The target is large ribosomal subunit protein mL53 from Ustilaginales, a mitochondrial ribosome component, possibly represented here by one domain.

Target sequence: MSLPASSLRQITSVHLSFAPLSSSQSARSLRLFLARLPARPPAAGMDLPEIKATTVSRDQDQCITVTYRNKQTLQFDEKAVRVGIADLVRKIEAPAKALKLKEEGL

The binder is a nanobody, starting from: QVQLQESGGGLVQPGGSLRLSCAASGFTDGFGFMYWVRQAPEKGLEWVSTIILRYNLIYYKDSVKGRFTVSRDNAKNTLYLQMNSLKPEDAAQYYCAKVSVSEDDDDDEPYSRGQGTQVTVSS

In silico complex, binder last:
Amino acid sequence: MSLPASSLRQITSVHLSFAPLSSSQSARSLRLFLARLPARPPAAGMDLPEIKATTVSRDQDQCITVTYRNKQTLQFDEKAVRVGIADLVRKIEAPAKALKLKEEGL
Amino acid sequence: QVQLQESGGGLVQPGGSLRLSCAASGFTDGFGFMYWVRQAPEKGLEWVSTIILRYNLIYYKDSVKGRFTVSRDNAKNTLYLQMNSLKPEDAAQYYCAKVSVSEDDDDDEPYSRGQGTQVTVSS
Repeated sequence: MSLPASSLRQITSVHLSFAPLSSSQSARSLRLFLARLPARPPAAGMDLPEIKATTVSRDQDQCITVTYRNKQTLQFDEKAVRVGIADLVRKIEAPAKALKLKEEGL
Repeated sequence: QVQLQESGGGLVQPGGSLRLSCAASGFTDGFGFMYWVRQAPEKGLEWVSTIILRYNLIYYKDSVKGRFTVSRDNAKNTLYLQMNSLKPEDAAQYYCAKVSVSEDDDDDEPYSRGQGTQVTVSS
């Protein structure tokens, strides 16, 4: 499941911390999340979020930190990312959907 | 299927430099992660560097940061590891490895690596 363009507009940065050689569920979900992000803007005039990745040695140190356009920063720790990719995307997308509704004047 | 071949290893003195090459052949789907890893006696497989192919993002193990540089030649489908200021603890068999990322949740992900190339740092 890919993030839709409207959700991507609400995300300004993504920072993944992952264990490169791990086969844990958390490591797989973080790699899959990176694979779902577009390499190019999906629409004209749209900026991609800043994407950074850092490696860690222990599975429990894995996380993803997302900053949204309202400058809210949320960290999804290892327990939060120990889910399937669809659930991870839903967790990250929820604040972006709320911002999209606000942007549309609700 | 991706096949990988490492080359460029050799014997150097401490402080010396080597450039390793990783030639890839076969399909590359534009997704996944490429690694440099190494294996010395008494240690298992140790991660050295990652390229995340989709974003051309490069990360290094802390102990090699500032000394090692990864680069890529897309036309030759080749990954490079420039190793400067080599230390005895860098001596190892070096491998490049590819991890493909499946769209399924399953871990259908073998690490594909080559035969490796030996780096020896004499004291």

The site spans target helix residues such as R28, R31 and L34, strand residues F18 and I51 to T55, and nearby loops. Numbering is sequential along each chain, and residues belong to the binder unless marked as the target's. All structures and binding effects are computed estimates, untested by experiment.

## Variant 1

Problem: What do I52F in CDR2 and E103M in CDR3 do to the starting design?

Solution: They are predicted to be harmful. Originally I52 packs against target L34, and the E103 backbone hydrogen-bonds to target R36. The variant has no reliable pose, so crowding by the larger ring is only a possibility.

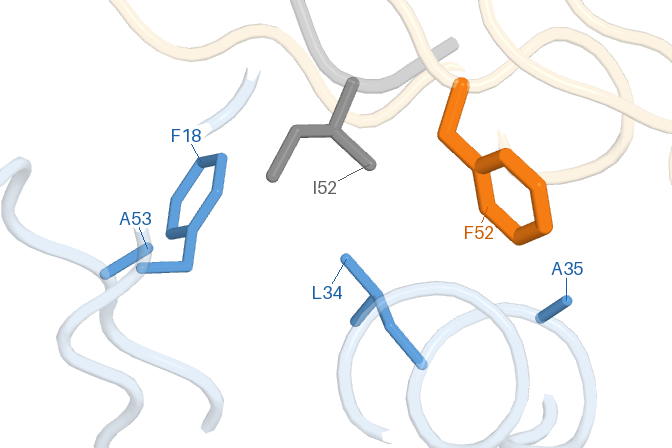
I52F beside target F18, L34, A35 and A53, with the old side chain gray, the new orange and the target blue. Only one of the repeated predictions is pictured each time, with dashes for its possible hydrogen bonds; the description keeps to bonds found in a majority of the models.

## Variant 2

Problem: How does CDR3 respond to S102M and D104I?

Solution: The modelled interface deteriorates. S102 only grazes target L32 and R36, and D104 has no lasting contact. The new hydrophobic groups may lack partners, though their placement is uncertain.

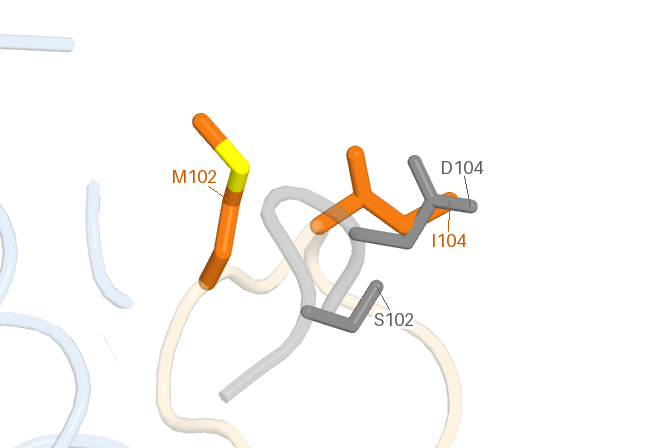
S102M and D104I laid onto the earlier pose, with no target residue close enough to draw.

## Variant 3

Problem: What follows from T50R in CDR2 with S102F in CDR3?

Solution: The pair is expected to reduce affinity. T50 lightly brushes target P20, as S102 does target L32 and R36. Both replacements are much bulkier, but no dependable pose shows whether they fit.

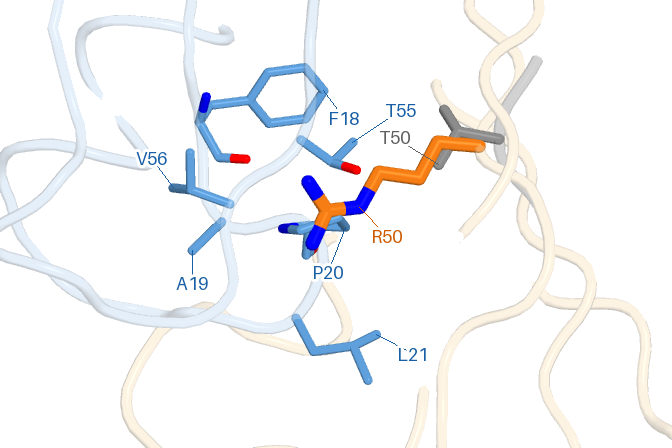
T50R laid onto the earlier pose, near target F18, P20, L21 and T55.

## Variant 4

Problem: Does CDR2 benefit from T50E and Y59W?

Solution: This variant comes out behind in the prediction and cannot be placed confidently. Y59 packs against target A53 and hydrogen-bonds to its backbone. Losing the tyrosine hydroxyl or burying a charge at position 50 could be responsible.

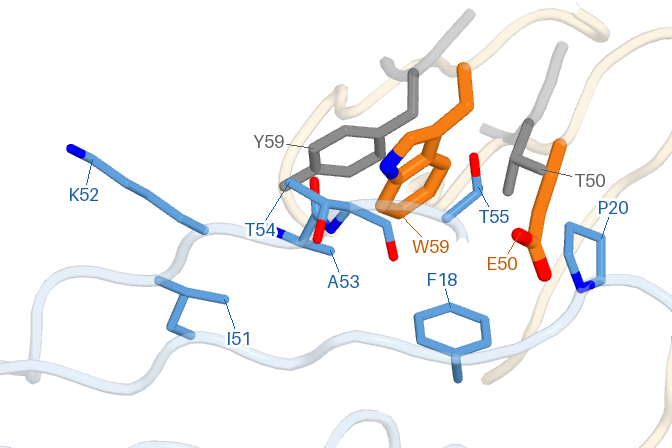
T50E and Y59W near target F18, P20, A53 and T55.

## Variant 5

Problem: What happens with F33E in CDR1 and D105Q in CDR3?

Solution: They are predicted to impair binding. F33 rests against target F18, R31 and L34, while the D105 backbone hydrogen-bonds to target R28. The new contacts are unresolved, but glutamate probably suits the ring's largely nonpolar surroundings poorly.

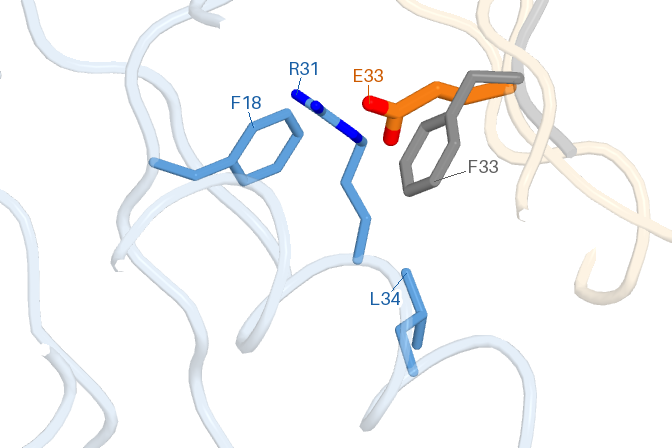
F33E beside target F18, R31 and L34.

## Variant 6

Problem: How do R54Y in CDR2 and V99L in CDR3 fare?

Solution: The modelled interface deteriorates. R54 hydrogen-bonds to the backbone of target L37, and V99 skims target R31. Tyrosine may not reproduce that bond, although no trustworthy pose emerges.

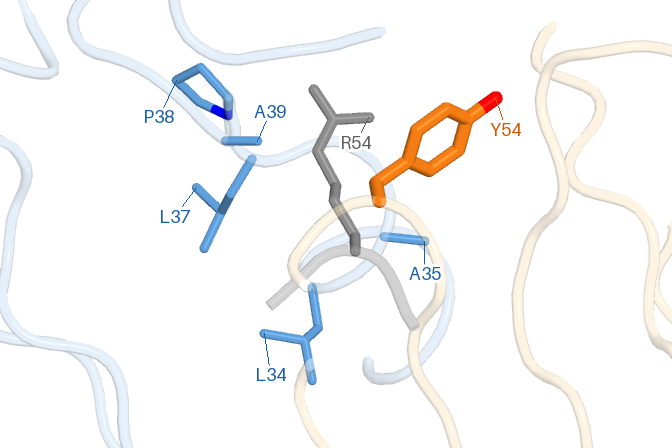
R54Y near target L34, L37, P38 and A39.

## Variant 7

Problem: What is the effect of F31S in CDR1 with I52P in CDR2?

Solution: It is predicted to be harmful, and the pose becomes uncertain. F31 has no stable contact here, whereas I52 meets target L34. Proline might remove that packing or distort the backbone.

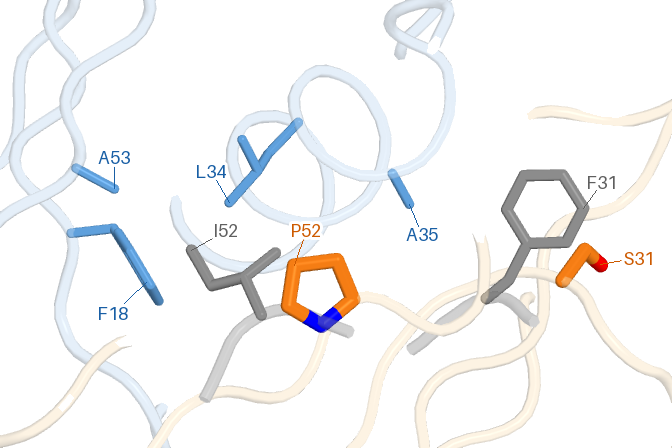
I52P and F31S near target F18, L34, A35 and A53.

## Variant 8

Problem: Where do F33Y in CDR1 and Y111N in CDR3 leave the design?

Solution: It falls behind in the prediction, so the start remains the running best. A hydroxyl joins the ring facing target F18, R31 and L34, and the ring grazing target L21 disappears. Burying the hydroxyl could be costly, but the new geometry is unreliable.

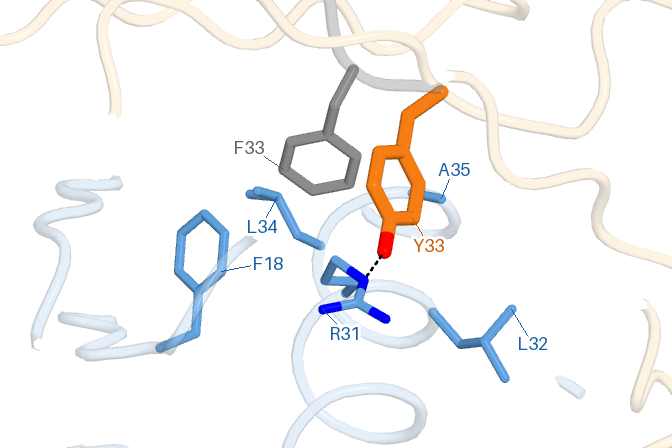
F33Y among target F18, R31, L32, L34 and A35.

## Variant 9

Problem: What do F33W in CDR1 and L57M in CDR2 do?

Solution: The modelled interface improves greatly, and both mutations enter the running best. W33 keeps target F18, R31 and L34 as partners, plausibly filling the space better with its larger ring. M57 packs against target I51, which leucine hardly reaches. Elsewhere T50 gains target F18, while Y35 loses its hydrogen bond to target P20 and Y55 its packing against target L37. Neither mutation can take sole credit.

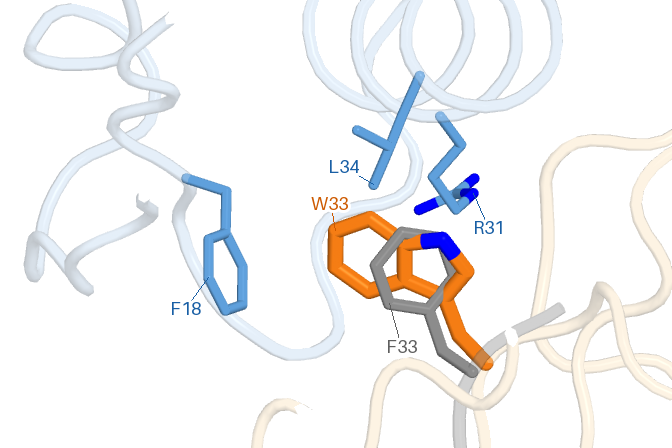
F33W beside target F18, R31 and L34.

## Variant 10

Problem: How do Y55F in CDR2 and E103P in CDR3 compare with the running best?

Solution: They are expected to enhance affinity, and both are carried forward. F55 gives up hydrogen bonds to the backbone of target L34 and L37, keeps packing against target L34, A39 and I51, and adds packing against target L37 and P38. P103 touches target M1, as glutamate does just before, and may stiffen the loop.

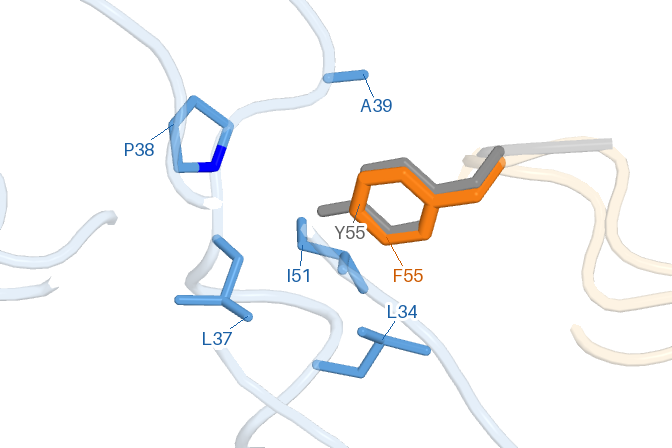
Y55F among target L34, L37, P38, A39 and I51.

## Variant 11

Problem: Does CDR3 benefit from S100D and D108E?

Solution: The pair is predicted to be harmless but no better, and is not kept. Position 100 stays without a steady partner. E108 preserves the salt bridge to target R31 and extends its packing from target R28 to R31 and L32, while V99 loses target R31.

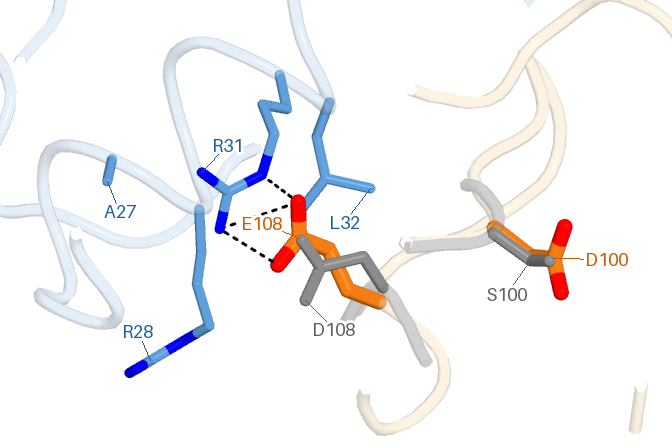
D108E and S100D near target R28, R31 and L32.

## Variant 12

Problem: What follows from D104Y and Y111S in CDR3?

Solution: Predicted binding is about level, and the running best stands. Y104 settles against target M1, which aspartate only brushes, while S111 gives up the ring's contact with target L21. These changes may cancel, or both may matter little.

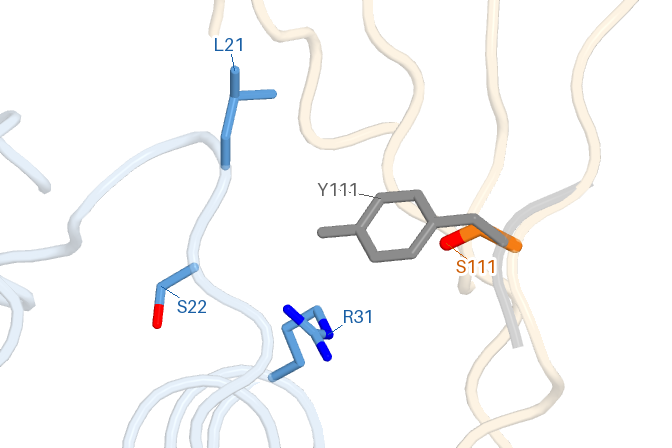
Y111S near target L21, S22 and R31.

## Variant 13

Problem: How does CDR2 respond to M57D and Y59F?

Solution: It comes out far behind in the prediction, with no credible pose. M57 by now only skims target I51, K52 and A53. Y59 packs against target F18, A53 and T55, and phenylalanine cannot make its hydrogen bond to the target A53 backbone. That loss, or the new charge beside the strand, may be the cause.

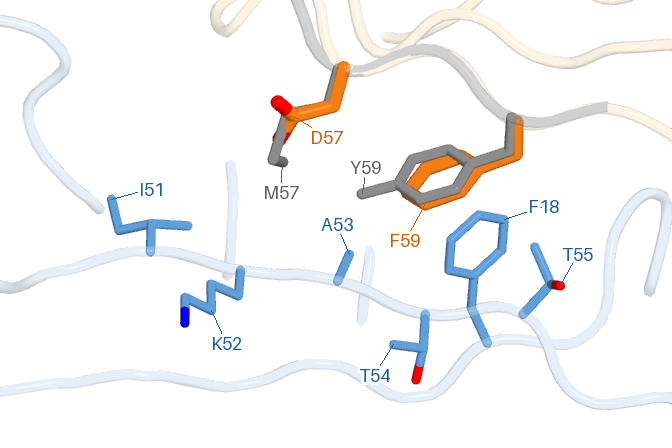
Y59F and M57D laid onto the earlier pose, near target F18 and I51 to T55.

## Variant 14

Problem: What happens with Y59G in CDR2 and D108G in CDR3?

Solution: They are expected to reduce affinity sharply. Glycine forfeits both the strand contacts of Y59 and the hold of D108 on target R28 and R31, including the salt bridge. T50, I52 and V101 also lose packing, and new contacts from Y35 to target P20 and S100 to target R31 apparently cannot compensate.

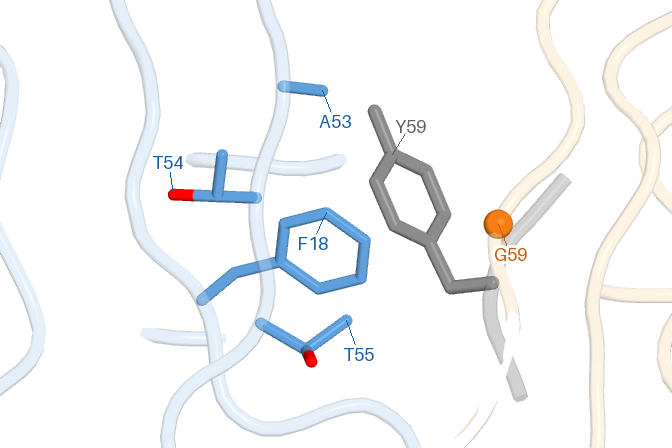
Y59G beside target F18, A53, T54 and T55.

## Variant 15

Problem: How do T50F in CDR2 and V101Q in CDR3 fare?

Solution: The modelled interface deteriorates badly. F50 reaches beyond target F18 to P20 and T55, but Y59 loses target F18 and T55, suggesting that the rings compete for space. Polar Q101 keeps target R31 but loses nonpolar target L32. R54 also loses target A39, although Y35 gains target P20.

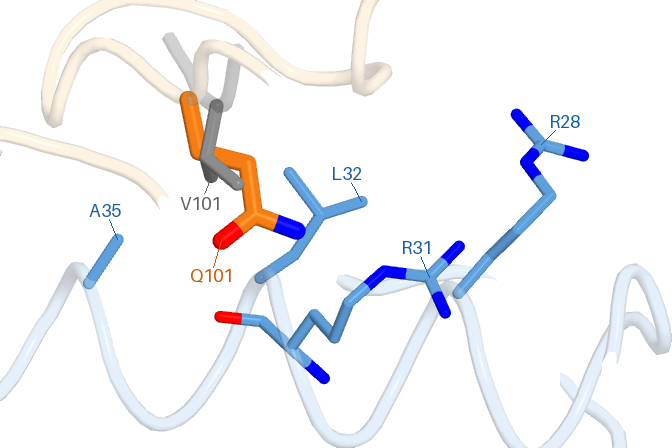
V101Q near target R28, R31, L32 and A35.

## Variant 16

Problem: What is the effect of P103E and D108E in CDR3?

Solution: They are predicted to impair binding. E103 trades proline's packing against target M1 for backbone hydrogen bonds to target M1 and R36, and R54 loses target A39. E108 makes the same contacts as in the neutral variant 11, so losing proline is the likelier cause.

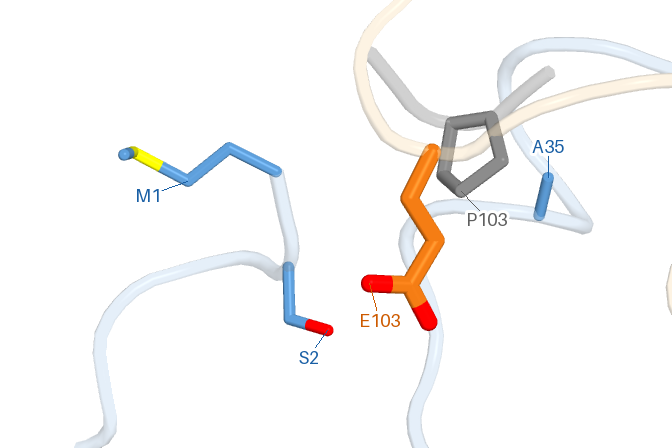
P103E near target M1, S2 and A35.

## Variant 17

Problem: Does CDR2 benefit from F55M and Y59A?

Solution: The pair is predicted to be very harmful. M55 retains target L34 and I51 and adds K52, but leaves the target's L37 to A39 loop. A59 merely grazes target T55, losing tyrosine's packing and hydrogen bond. New R54 contacts with target L34 and L37 seem a poor substitute for the rings.

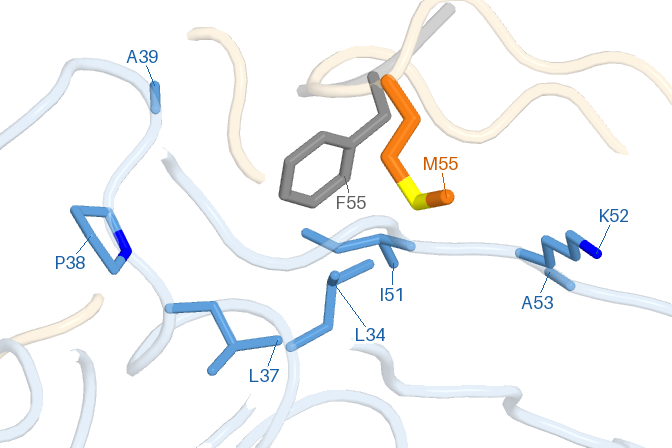
F55M near target L34, L37 to A39, I51 and K52.

## Variant 18

Problem: Where do F55Y in CDR2 and D105Y in CDR3 leave the design?

Solution: It comes out about even in the prediction, and neither mutation is kept. Y55 exchanges packing against target L37 for hydrogen bonds to the backbone of target L37 and P38, so either ring appears acceptable. Y105, like aspartate, scarcely meets target L32 and R36.

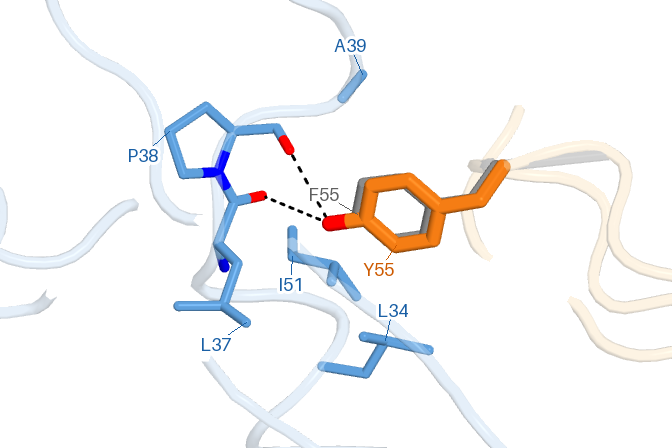
F55Y among target L34, L37, P38, A39 and I51.

## Variant 19

Problem: What do V101I and D105N do in CDR3?

Solution: Expected affinity is essentially unchanged, and the running best stays. I101 holds target R31 but loses target L32, and N105 drops aspartate's faint contacts. Losing target L32 alone therefore seems unlikely to explain variant 15.

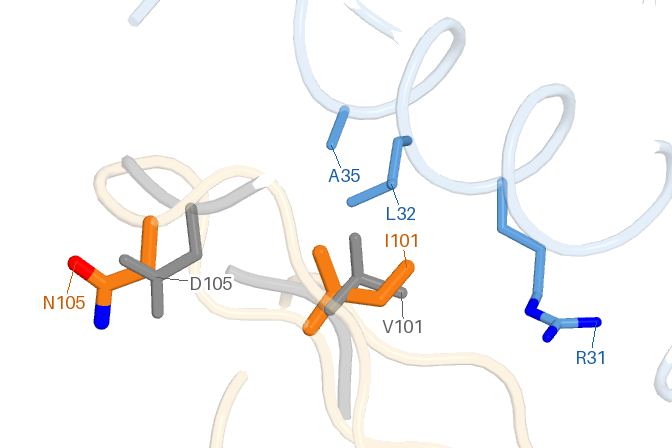
V101I and D105N near target R31, L32 and A35.

## What the predictions favor

The overall best is variant 10, carrying F33W, Y55F, L57M and E103P. Its interface is confidently modelled and comes out far ahead of the start.

Final sequence: QVQLQESGGGLVQPGGSLRLSCAASGFTDGFGWMYWVRQAPEKGLEWVSTIILRFNMIYYKDSVKGRFTVSRDNAKNTLYLQMNSLKPEDAAQYYCAKVSVSPDDDDDEPYSRGQGTQVTVSS

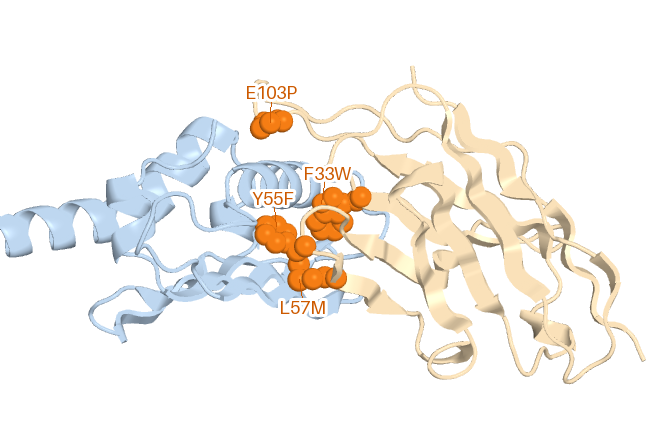
The final complex, with the target pale blue, the binder pale orange and the mutated side chains as orange spheres.

The predictions favor an aromatic core: tryptophan at position 33 against target F18, R31 and L34, phenylalanine or tyrosine at 55 against the target's L37 to A39 loop, and tyrosine at 59 bonded to the target A53 backbone. Framework W47 covers target P20, L21 and T55.

Around this core, they favor small T50, nonpolar I52 and M57, proline at 103, and valine or isoleucine at 101. Acidic side chains complement the helix, with D107 pairing with target R28 and aspartate or glutamate at 108 with target R31. Positions 100, 104, 105 and 111 appear more tolerant.

The predictions argue against replacing Y59, adding bulk or charge at 50, or putting acids at 33 or 57. Because every variant pairs two mutations, these single-position preferences remain inferences.